# Tuning a minibinder against MiaB, side chain by side chain

The target is the tRNA-i(6)A37 modification enzyme MiaB from Cyanophyceae, possibly just one domain of it: MKAAERSPRYFGRFEEVLVEGENPRDPSQVMGRTRGNRLTFFTGNLAELKGKVVKVKVTEVRPFSLTGEAVELCVSR

The starting design is a minibinder of 71 residues: NNQGGESEERRERRAREMIEIARQAARVYRRSKDEEEKEEILEDIVAIAFYAGGTDEADEALARIYREVLQ

Folding the sequences together gives this model.
Amino acid sequence: MKAAERSPRYFGRFEEVLVEGENPRDPSQVMGRTRGNRLTFFTGNLAELKGKVVKVKVTEVRPFSLTGEAVELCVSR
Amino acid sequence: NNQGGESEERRERRAREMIEIARQAARVYRRSKDEEEKEEILEDIVAIAFYAGGTDEADEALARIYREVLQ
Repeated sequence: MKAAERSPRYFGRFEEVLVEGENPRDPSQVMGRTRGNRLTFFTGNLAELKGKVVKVKVTEVRPFSLTGEAVELCVSR
Repeated sequence: NNQGGESEERRERRAREMIEIARQAARVYRRSKDEEEKEEILEDIVAIAFYAGGTDEADEALARIYREVLQ
């Protein structure tokens, strides 16, 4: 609930992100949610990734979202 | 499993949690004196709305959040 603060604990960590859409600000990025429902963006193709879980290394922490880089696909989900 | 819709309930709970995050974001937006933070929060609210909208319940909740940001 209190996701307003930037937390250094996220930077450099890996999160599993369920991809569900495009970043409305930047269509070259997809967006999804972590298991804790934190909105996360990373460069990717929605047509390939929608509905899949992607392992993402966090590179930026915002008040209510994360940005990262895809490391690999996690297709078990 | 279909044992009473627990999987569906989890999805609905996650959607409500995303909307609650947008509600908290709106509160921080209104209190913030940092223009860069406010811009990032607005972008996060818009992304959440794009992600979570599309049902009557979600759209009603998002409209209330939108009014809080504009007022």

The target site includes the arginines R6, R25, R33 and R62, the acidic E20, and the polar N37 and S65. Its nonpolar surface comes mainly from M31, L39 and F41 in strands, and P24, P63 and F64 in loops. The binder meets it with two helices.

Every structure and outcome here is predicted by computer, with no binding measured. Each design modifies the best one so far, called the baseline, and is compared with it. All replacements are in the binder.

## 1. What is the net effect on binding of Q24E, A47D and Y51F?

Prediction: A net gain in binding.

On helix 2, A47 rests against target P24 and F41. Aspartate keeps the latter contact and adds salt bridges to target R25 and R62. Removing the hydroxyl from Y51 costs hydrogen bonds to target E20 and R33, but the ring still lies against both and against target M31, and now reaches target L39. On helix 1, residue 24 shifts from target M1 to F64. Elsewhere, binder E37 gains a salt bridge to target R6.

An acid between two arginines is a plausible source of the gain, though no replacement is tested alone. All three enter the baseline.

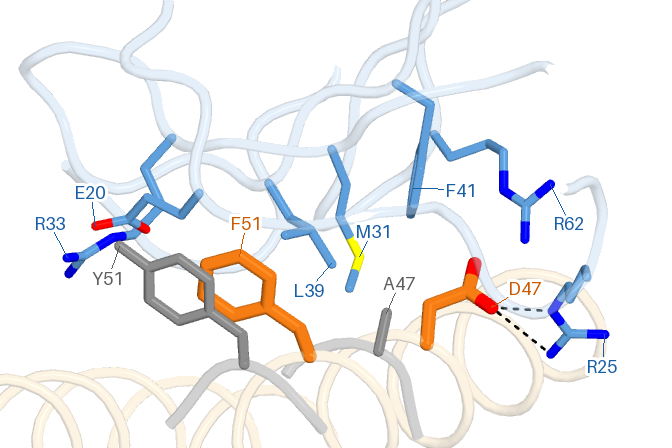
Y51F and A47D, with old side chains gray, new ones orange, and target residues including R25, M31, R33 and R62 blue. In every panel, a dashed line is a polar contact in that particular model; the text counts only contacts that most of the models share.

## 2. Could D47S, F50I and F51Y give the binder a tighter hold?

Prediction: No, a looser hold.

S47 still touches target F41, but being neutral, it gives up the salt bridges to target R25 and R62. I50 meets target P24 as phenylalanine does, and Y51 recovers a hydrogen bond to target E20. That bond may be too little compensation for the lost charge pairing. The baseline stays.

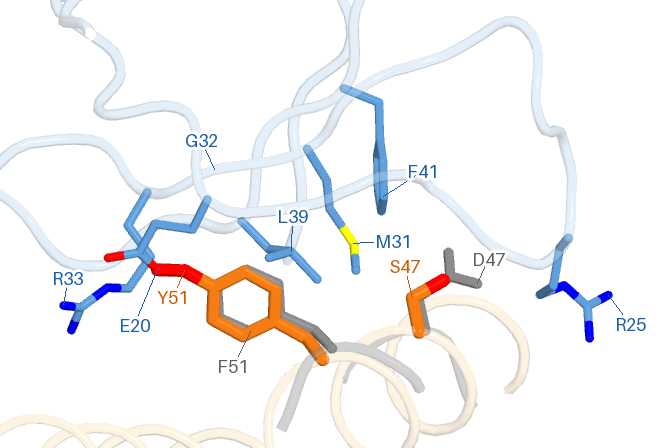
F51Y and D47S beside target E20, R25, M31, R33 and F41.

## 3. Is complex formation favoured or disfavoured by G4P, E17D and F50L?

Prediction: Favoured.

F50 contacts target P24, while the more flexible leucine also fits against target R25. The shorter D17 loses a salt bridge to target R33 and only grazes the surface. Loop position 4 has no lasting target contact as either glycine or proline. A better fit at 50 may help, but the contacts do not fully explain the gain. All three replacements carry forward.

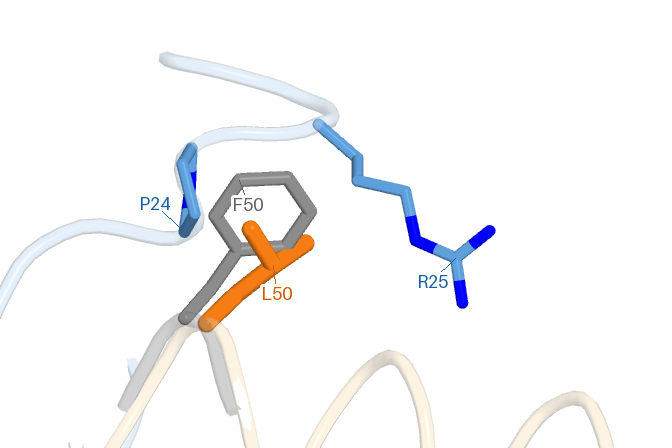
F50L beside target P24 and R25.

## 4. How does binding change overall with I21S, A25P and V46I?

Prediction: A large net loss.

I21 leans on target N37, which the small serine hardly reaches. P25 keeps alanine's contact with target F64, but proline lacks the backbone NH that a helix uses for hydrogen bonding, so it may distort helix 1. I46 makes fuller contact with target R25 than valine does, without rescuing the design. None of the three is kept.

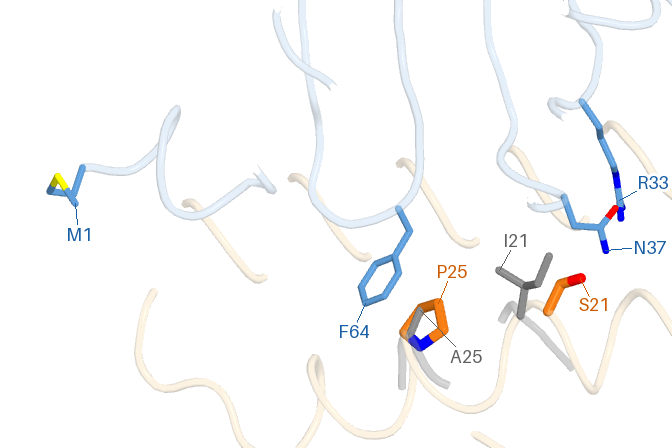
I21S and A25P with target M1, R33, N37 and F64.

## 5. Could A25V, V28F and F51W tighten the hold on the target?

Prediction: No, a much looser hold.

This design has no reliable modelled position on the target, so its contacts are unknown. In the baseline, A25 and V28 both touch target F64, and F51 covers the patch around target M31. All three replacements add bulk where the surfaces already meet, which suggests crowding. The baseline is unchanged.

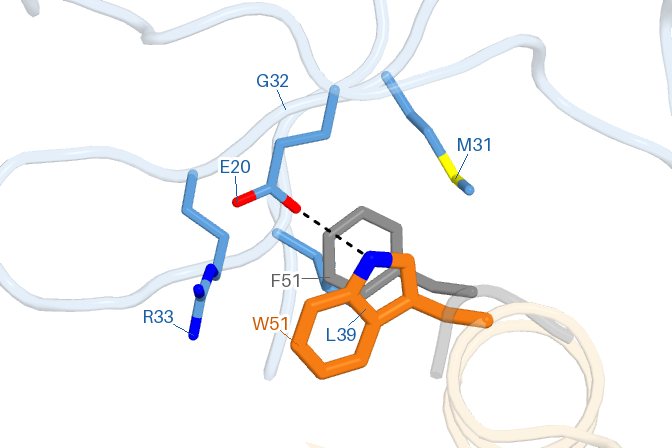
F51W with target E20, M31, G32, R33 and L39.

## 6. Do D17H, E40L and F51W favour or disfavour the complex?

Prediction: Strongly disfavoured.

H17 hydrogen-bonds to target N37, which aspartate only skims. L40 touches target R62 as well as P63, and W51 trades target R33 for G32. Binder D44 and D47 even gain salt bridges to target R62, so the contacts alone do not explain the loss. Removing two acids near an arginine-rich surface could matter, as could the larger ring at 51. The design is set aside.

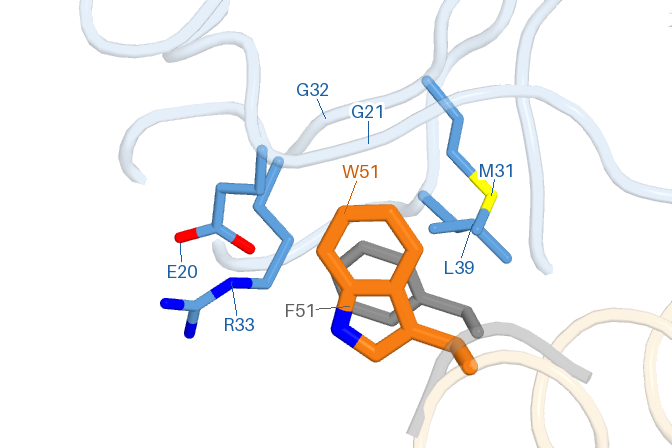
F51W among target E20, G21, M31, G32, R33 and L39.

## 7. What is the net effect of D44N, D47I and L50N?

Prediction: A large net loss in binding.

In the baseline, D44 hydrogen-bonds to target S65 and the backbone of target F64, D47 pairs with target R25, and L50 lies against target P24 and R25. The replacements remove two negative charges and make a nonpolar contact residue polar. No dependable arrangement of the complex emerges, so disruption of this network is only an inference. The baseline stands.

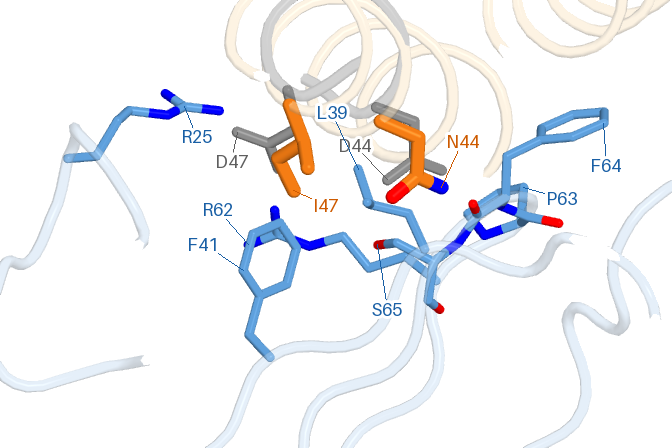
D44N and D47I laid onto the baseline's pose, with target R25, F41, R62, F64 and S65.

## 8. Could V28I, D44E and D47Y strengthen the binder's grip?

Prediction: No, a far weaker grip.

E44 preserves aspartate's hydrogen bonds to target F64 and S65. Y47 spreads over target P24, R25 and F41 but cannot replace the salt bridge, and binder E43 loses its own bridge to target R62. I28, though larger than valine, makes less contact with target F64. The extra aromatic surface seems a poor trade for charge pairing, and nothing carries forward.

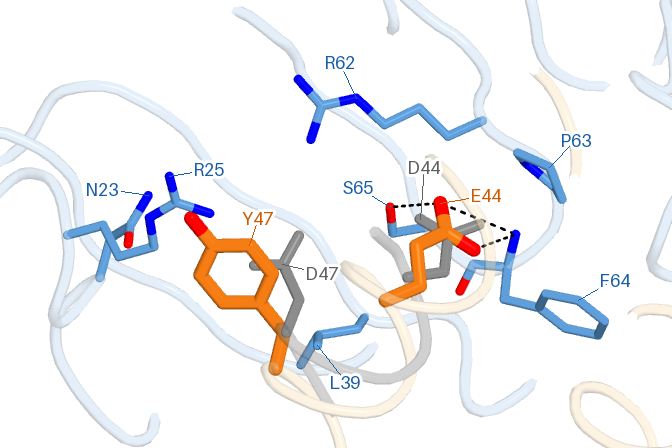
D44E and D47Y with target R25, R62, P63, F64 and S65.

## 9. Is association with the target favoured or disfavoured by R14K and D34S?

Prediction: Favoured.

Like the arginine it replaces, K14 forms a salt bridge with target E20 and lies against target R33. Loop residue 34 makes no stable target contact before or after. The visible change is on helix 2, where D44 and D47 gain salt bridges to target R62. This could reflect a small shift in how the binder sits, although the same bridges appear in design 6, which fares badly. Both replacements join the baseline.

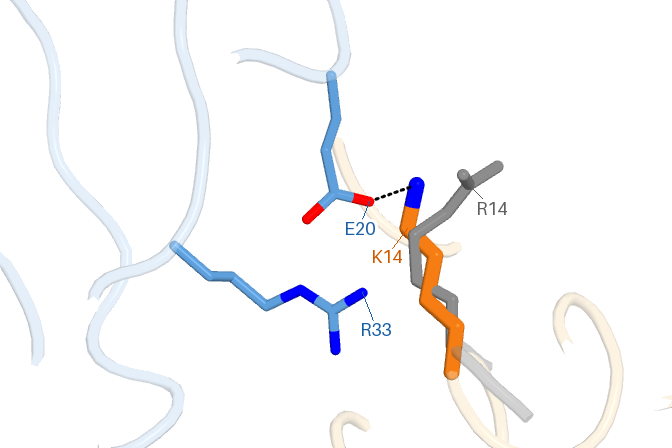
R14K beside target E20 and R33.

## 10. What do I21V, I48L and T55S do to binding overall?

Prediction: A net loss.

Valine is one carbon smaller than isoleucine, and position 21 goes from resting on target N37 to just brushing target N37 and F64. Residue 48 scarcely reaches target L39 in either form, and loop residue 55 has no steady contact either way. Thinner packing at 21 is the most visible candidate. The baseline stays.

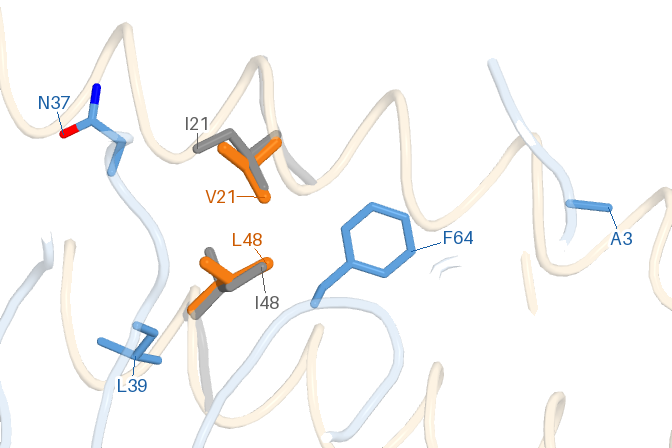
I21V and I48L with target A3, N37, L39 and F64.

## 11. Could I21L, A25Q and D47K give a tighter hold?

Prediction: No, a much looser one.

The binder cannot be placed with confidence, leaving only the old contacts as clues. D47 bridges target R25 and R62, both of which would probably repel lysine. Glutamine may also be too large for alanine's place against target F64, while leucine reshapes the side chain facing target N37. All three are dropped.

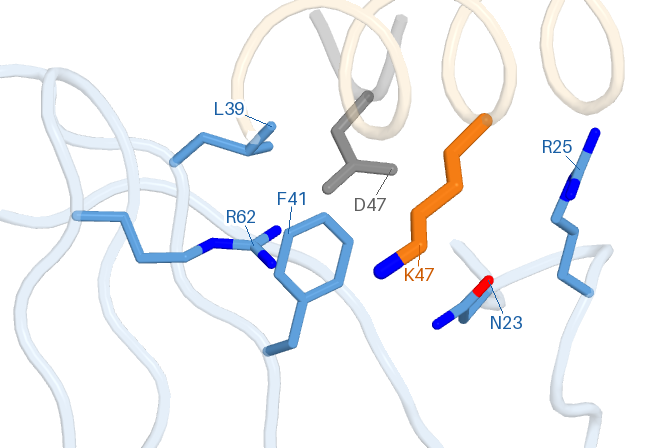
D47K with target R25, L39, F41 and R62.

## 12. Is the complex favoured or disfavoured by I21W, E43Q and D47W?

Prediction: Strongly disfavoured.

Q43 loses glutamate's salt bridge to target R62. W47 touches target R25 and F41 but forms neither of aspartate's bridges, and W21 moves from target N37 to R38 and F64. Elsewhere, binder D17 gains a bridge to target R33 while binder E40 loses one to target R6. Weaker charge pairing along helix 2 is a likely contributor. The baseline remains.

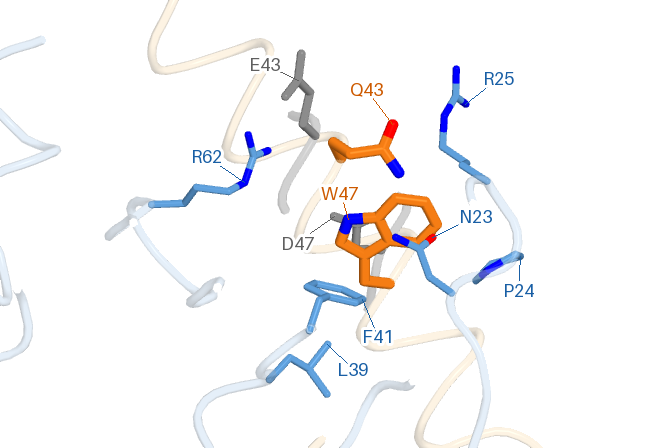
D47W and E43Q near target P24, R25, F41 and R62.

## 13. What is the net effect on binding of K14R, E39R and D47A?

Prediction: A large net loss.

Returning to alanine at 47 removes the bridges to target R25 and R62 and most of the contact with target F41. Position 39, previously without a steady contact, now puts a positive charge near target R62. R14 still touches target R33 but here lacks the bridge to target E20. Each change appears to worsen the charge match, and none is retained.

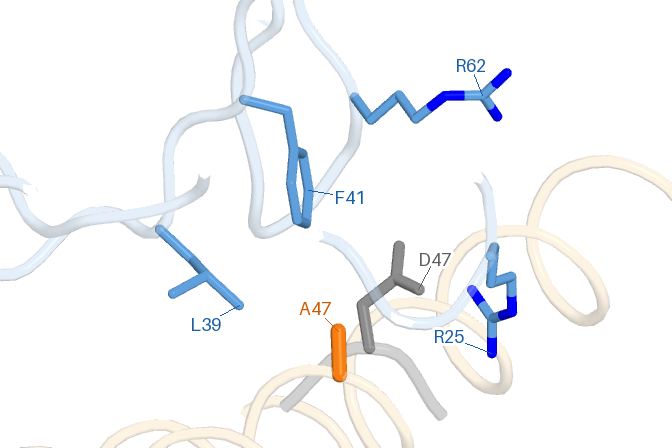
D47A with target R25, L39, F41 and R62.

## 14. Could K14F, E37K and E40Y help the binder hold on more tightly?

Prediction: No, it holds far more loosely.

F14 stays against target R33 but loses the salt bridge to target E20. Y40 keeps contact with target P63 and adds target R62, at the cost of the bridge to target R6. Residue 37 only grazes target P63 in either form, though its charge is reversed. Again, aromatic contact does not seem to make up for lost ion pairs. The baseline is kept.

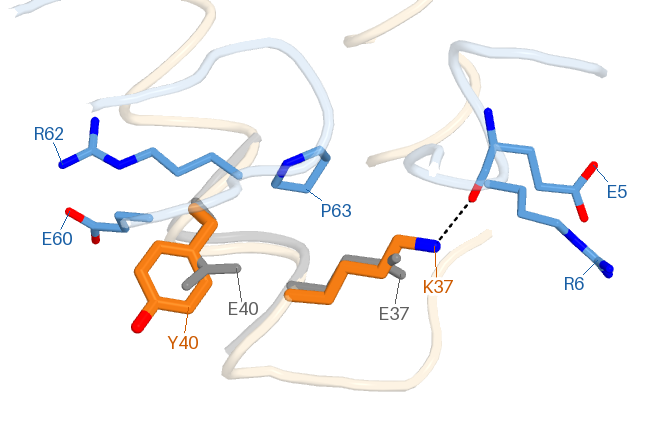
E40Y and E37K with target R6, E60, R62 and P63.

## 15. Do E40Q, D47S and I48L favour or disfavour complex formation?

Prediction: Strongly disfavoured.

Q40 gains a backbone hydrogen bond with target R62, and S47 hydrogen-bonds to target R25, but the salt bridges from both positions disappear. L48, like isoleucine, hardly meets target L39. Binder K14 and D44 also lose packing against target R33 and R62, respectively. This suggests that polarity is no substitute for charge here, and the design is dropped.

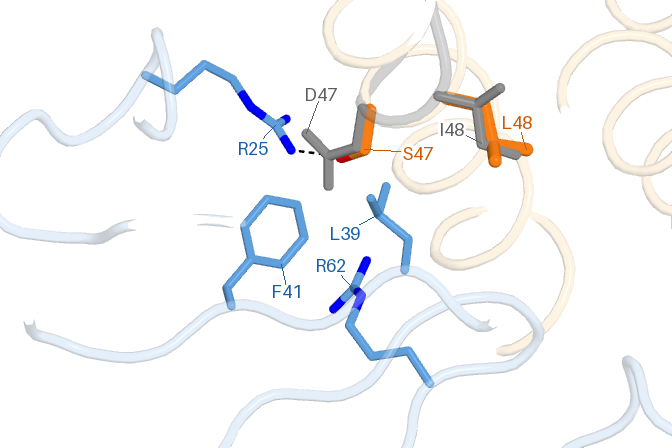
D47S and I48L near target R25, L39, F41 and R62.

## 16. What is the overall effect on binding of I21V and I48L?

Prediction: A net loss.

This repeats design 10 without T55S, so that loop replacement is not needed for the loss. V21 again has only glancing contact with target N37 and F64, and residue 48 remains at the fringe of target L39. Reduced packing at 21 may be responsible, but an effect of leucine at 48 cannot be excluded. Both isoleucines stay.

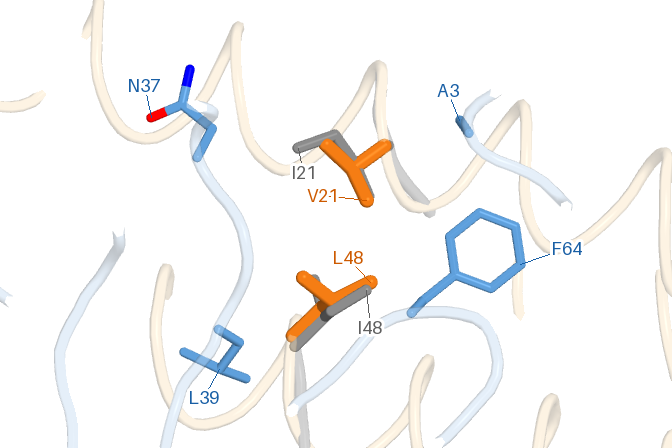
I21V and I48L beside target A3, N37, L39 and F64.

## 17. Could E43W, V46A and F51D tighten the binder's hold?

Prediction: No, a much looser hold.

No trustworthy bound arrangement is found. Judging from the baseline, W43 would forfeit a salt bridge to target R62, while D51 would remove the ring from target M31 and L39 and set an acid near target E20. V46 only skims target R25, so it has less contact to lose. The baseline is unchanged.

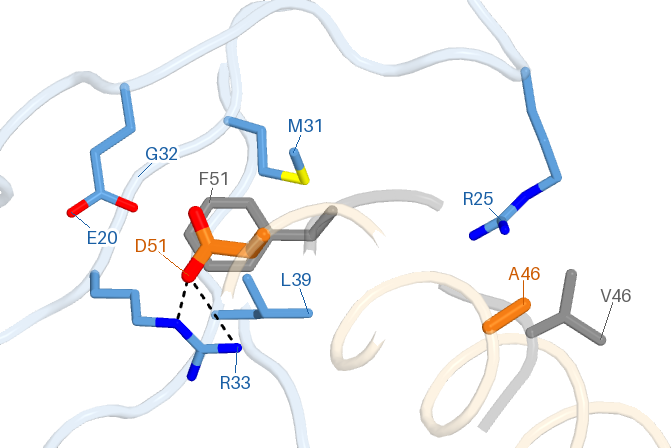
F51D and V46A with target E20, R25, M31, R33 and L39.

## 18. Is complex formation favoured or disfavoured by M18A, E24P and V46T?

Prediction: Strongly disfavoured.

The binder's placement is again too uncertain to give new contacts. In the baseline, M18 reaches target R33, and E24 touches target M1 and F64. Alanine may be too short for the first role, and proline may bend helix 1. Threonine adds polarity at the edge of target R25. None of these replacements is adopted.

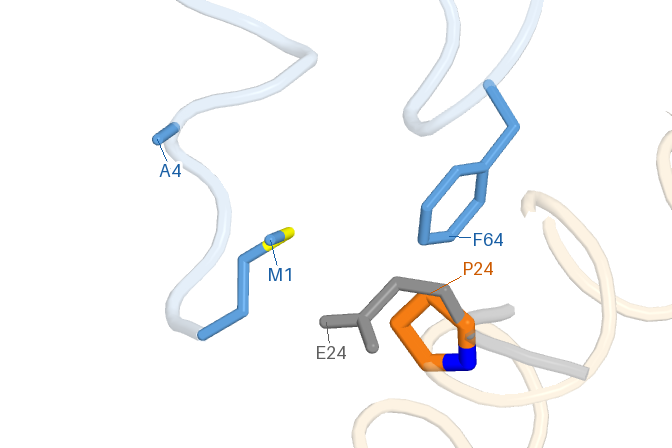
E24P with target M1, A4 and F64.

## The final design and what this target wants

The best is design 9, predicted to bind far better than the start, with a confidently modelled interface. It carries G4P, R14K, E17D, Q24E, D34S, A47D, F50L and Y51F.

Its sequence is: NNQPGESEERRERKARDMIEIAREAARVYRRSKSEEEKEEILEDIVDIALFAGGTDEADEALARIYREVLQ

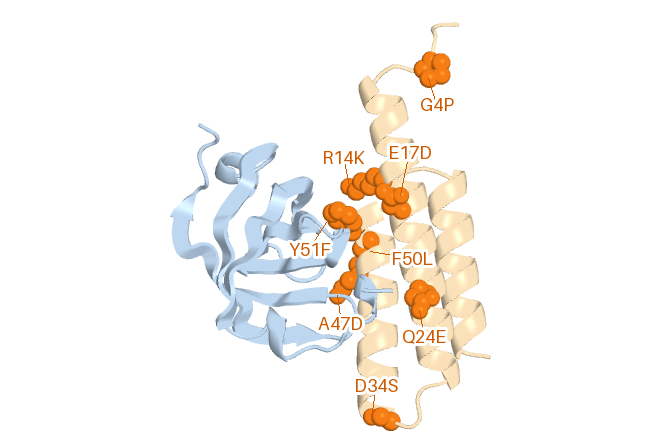
The final complex, with the target pale blue, the binder pale orange, and side chains that differ from the start as orange spheres.

The predictions favour a row of acids on binder helix 2: E40 facing target R6, E43 and D44 facing target R62, and D47 between target R25 and R62. D44 also hydrogen-bonds to target S65 and the target F64 backbone. Every design that replaces D47 does worse, though always alongside other changes.

Around those acids, the models favour closely fitted nonpolar side chains. Binder A25, V28 and I41 gather around target F64, binder I21 meets target N37, and binder L50 covers target P24 and R25. At binder position 51, against target M31 and L39, designs with phenylalanine fare better than those with tyrosine, tryptophan or aspartate. Nearby, binder K14 pairs with target E20, and binder M18 rests on target R33.

Because the replacements come in groups, the cautions are patterns rather than separate proofs. The predictions favour avoiding neutral or positive replacements for the helix 2 acids, proline within helix 1, a smaller side chain at binder position 21, and extra bulk at binder positions 25, 28 and 51.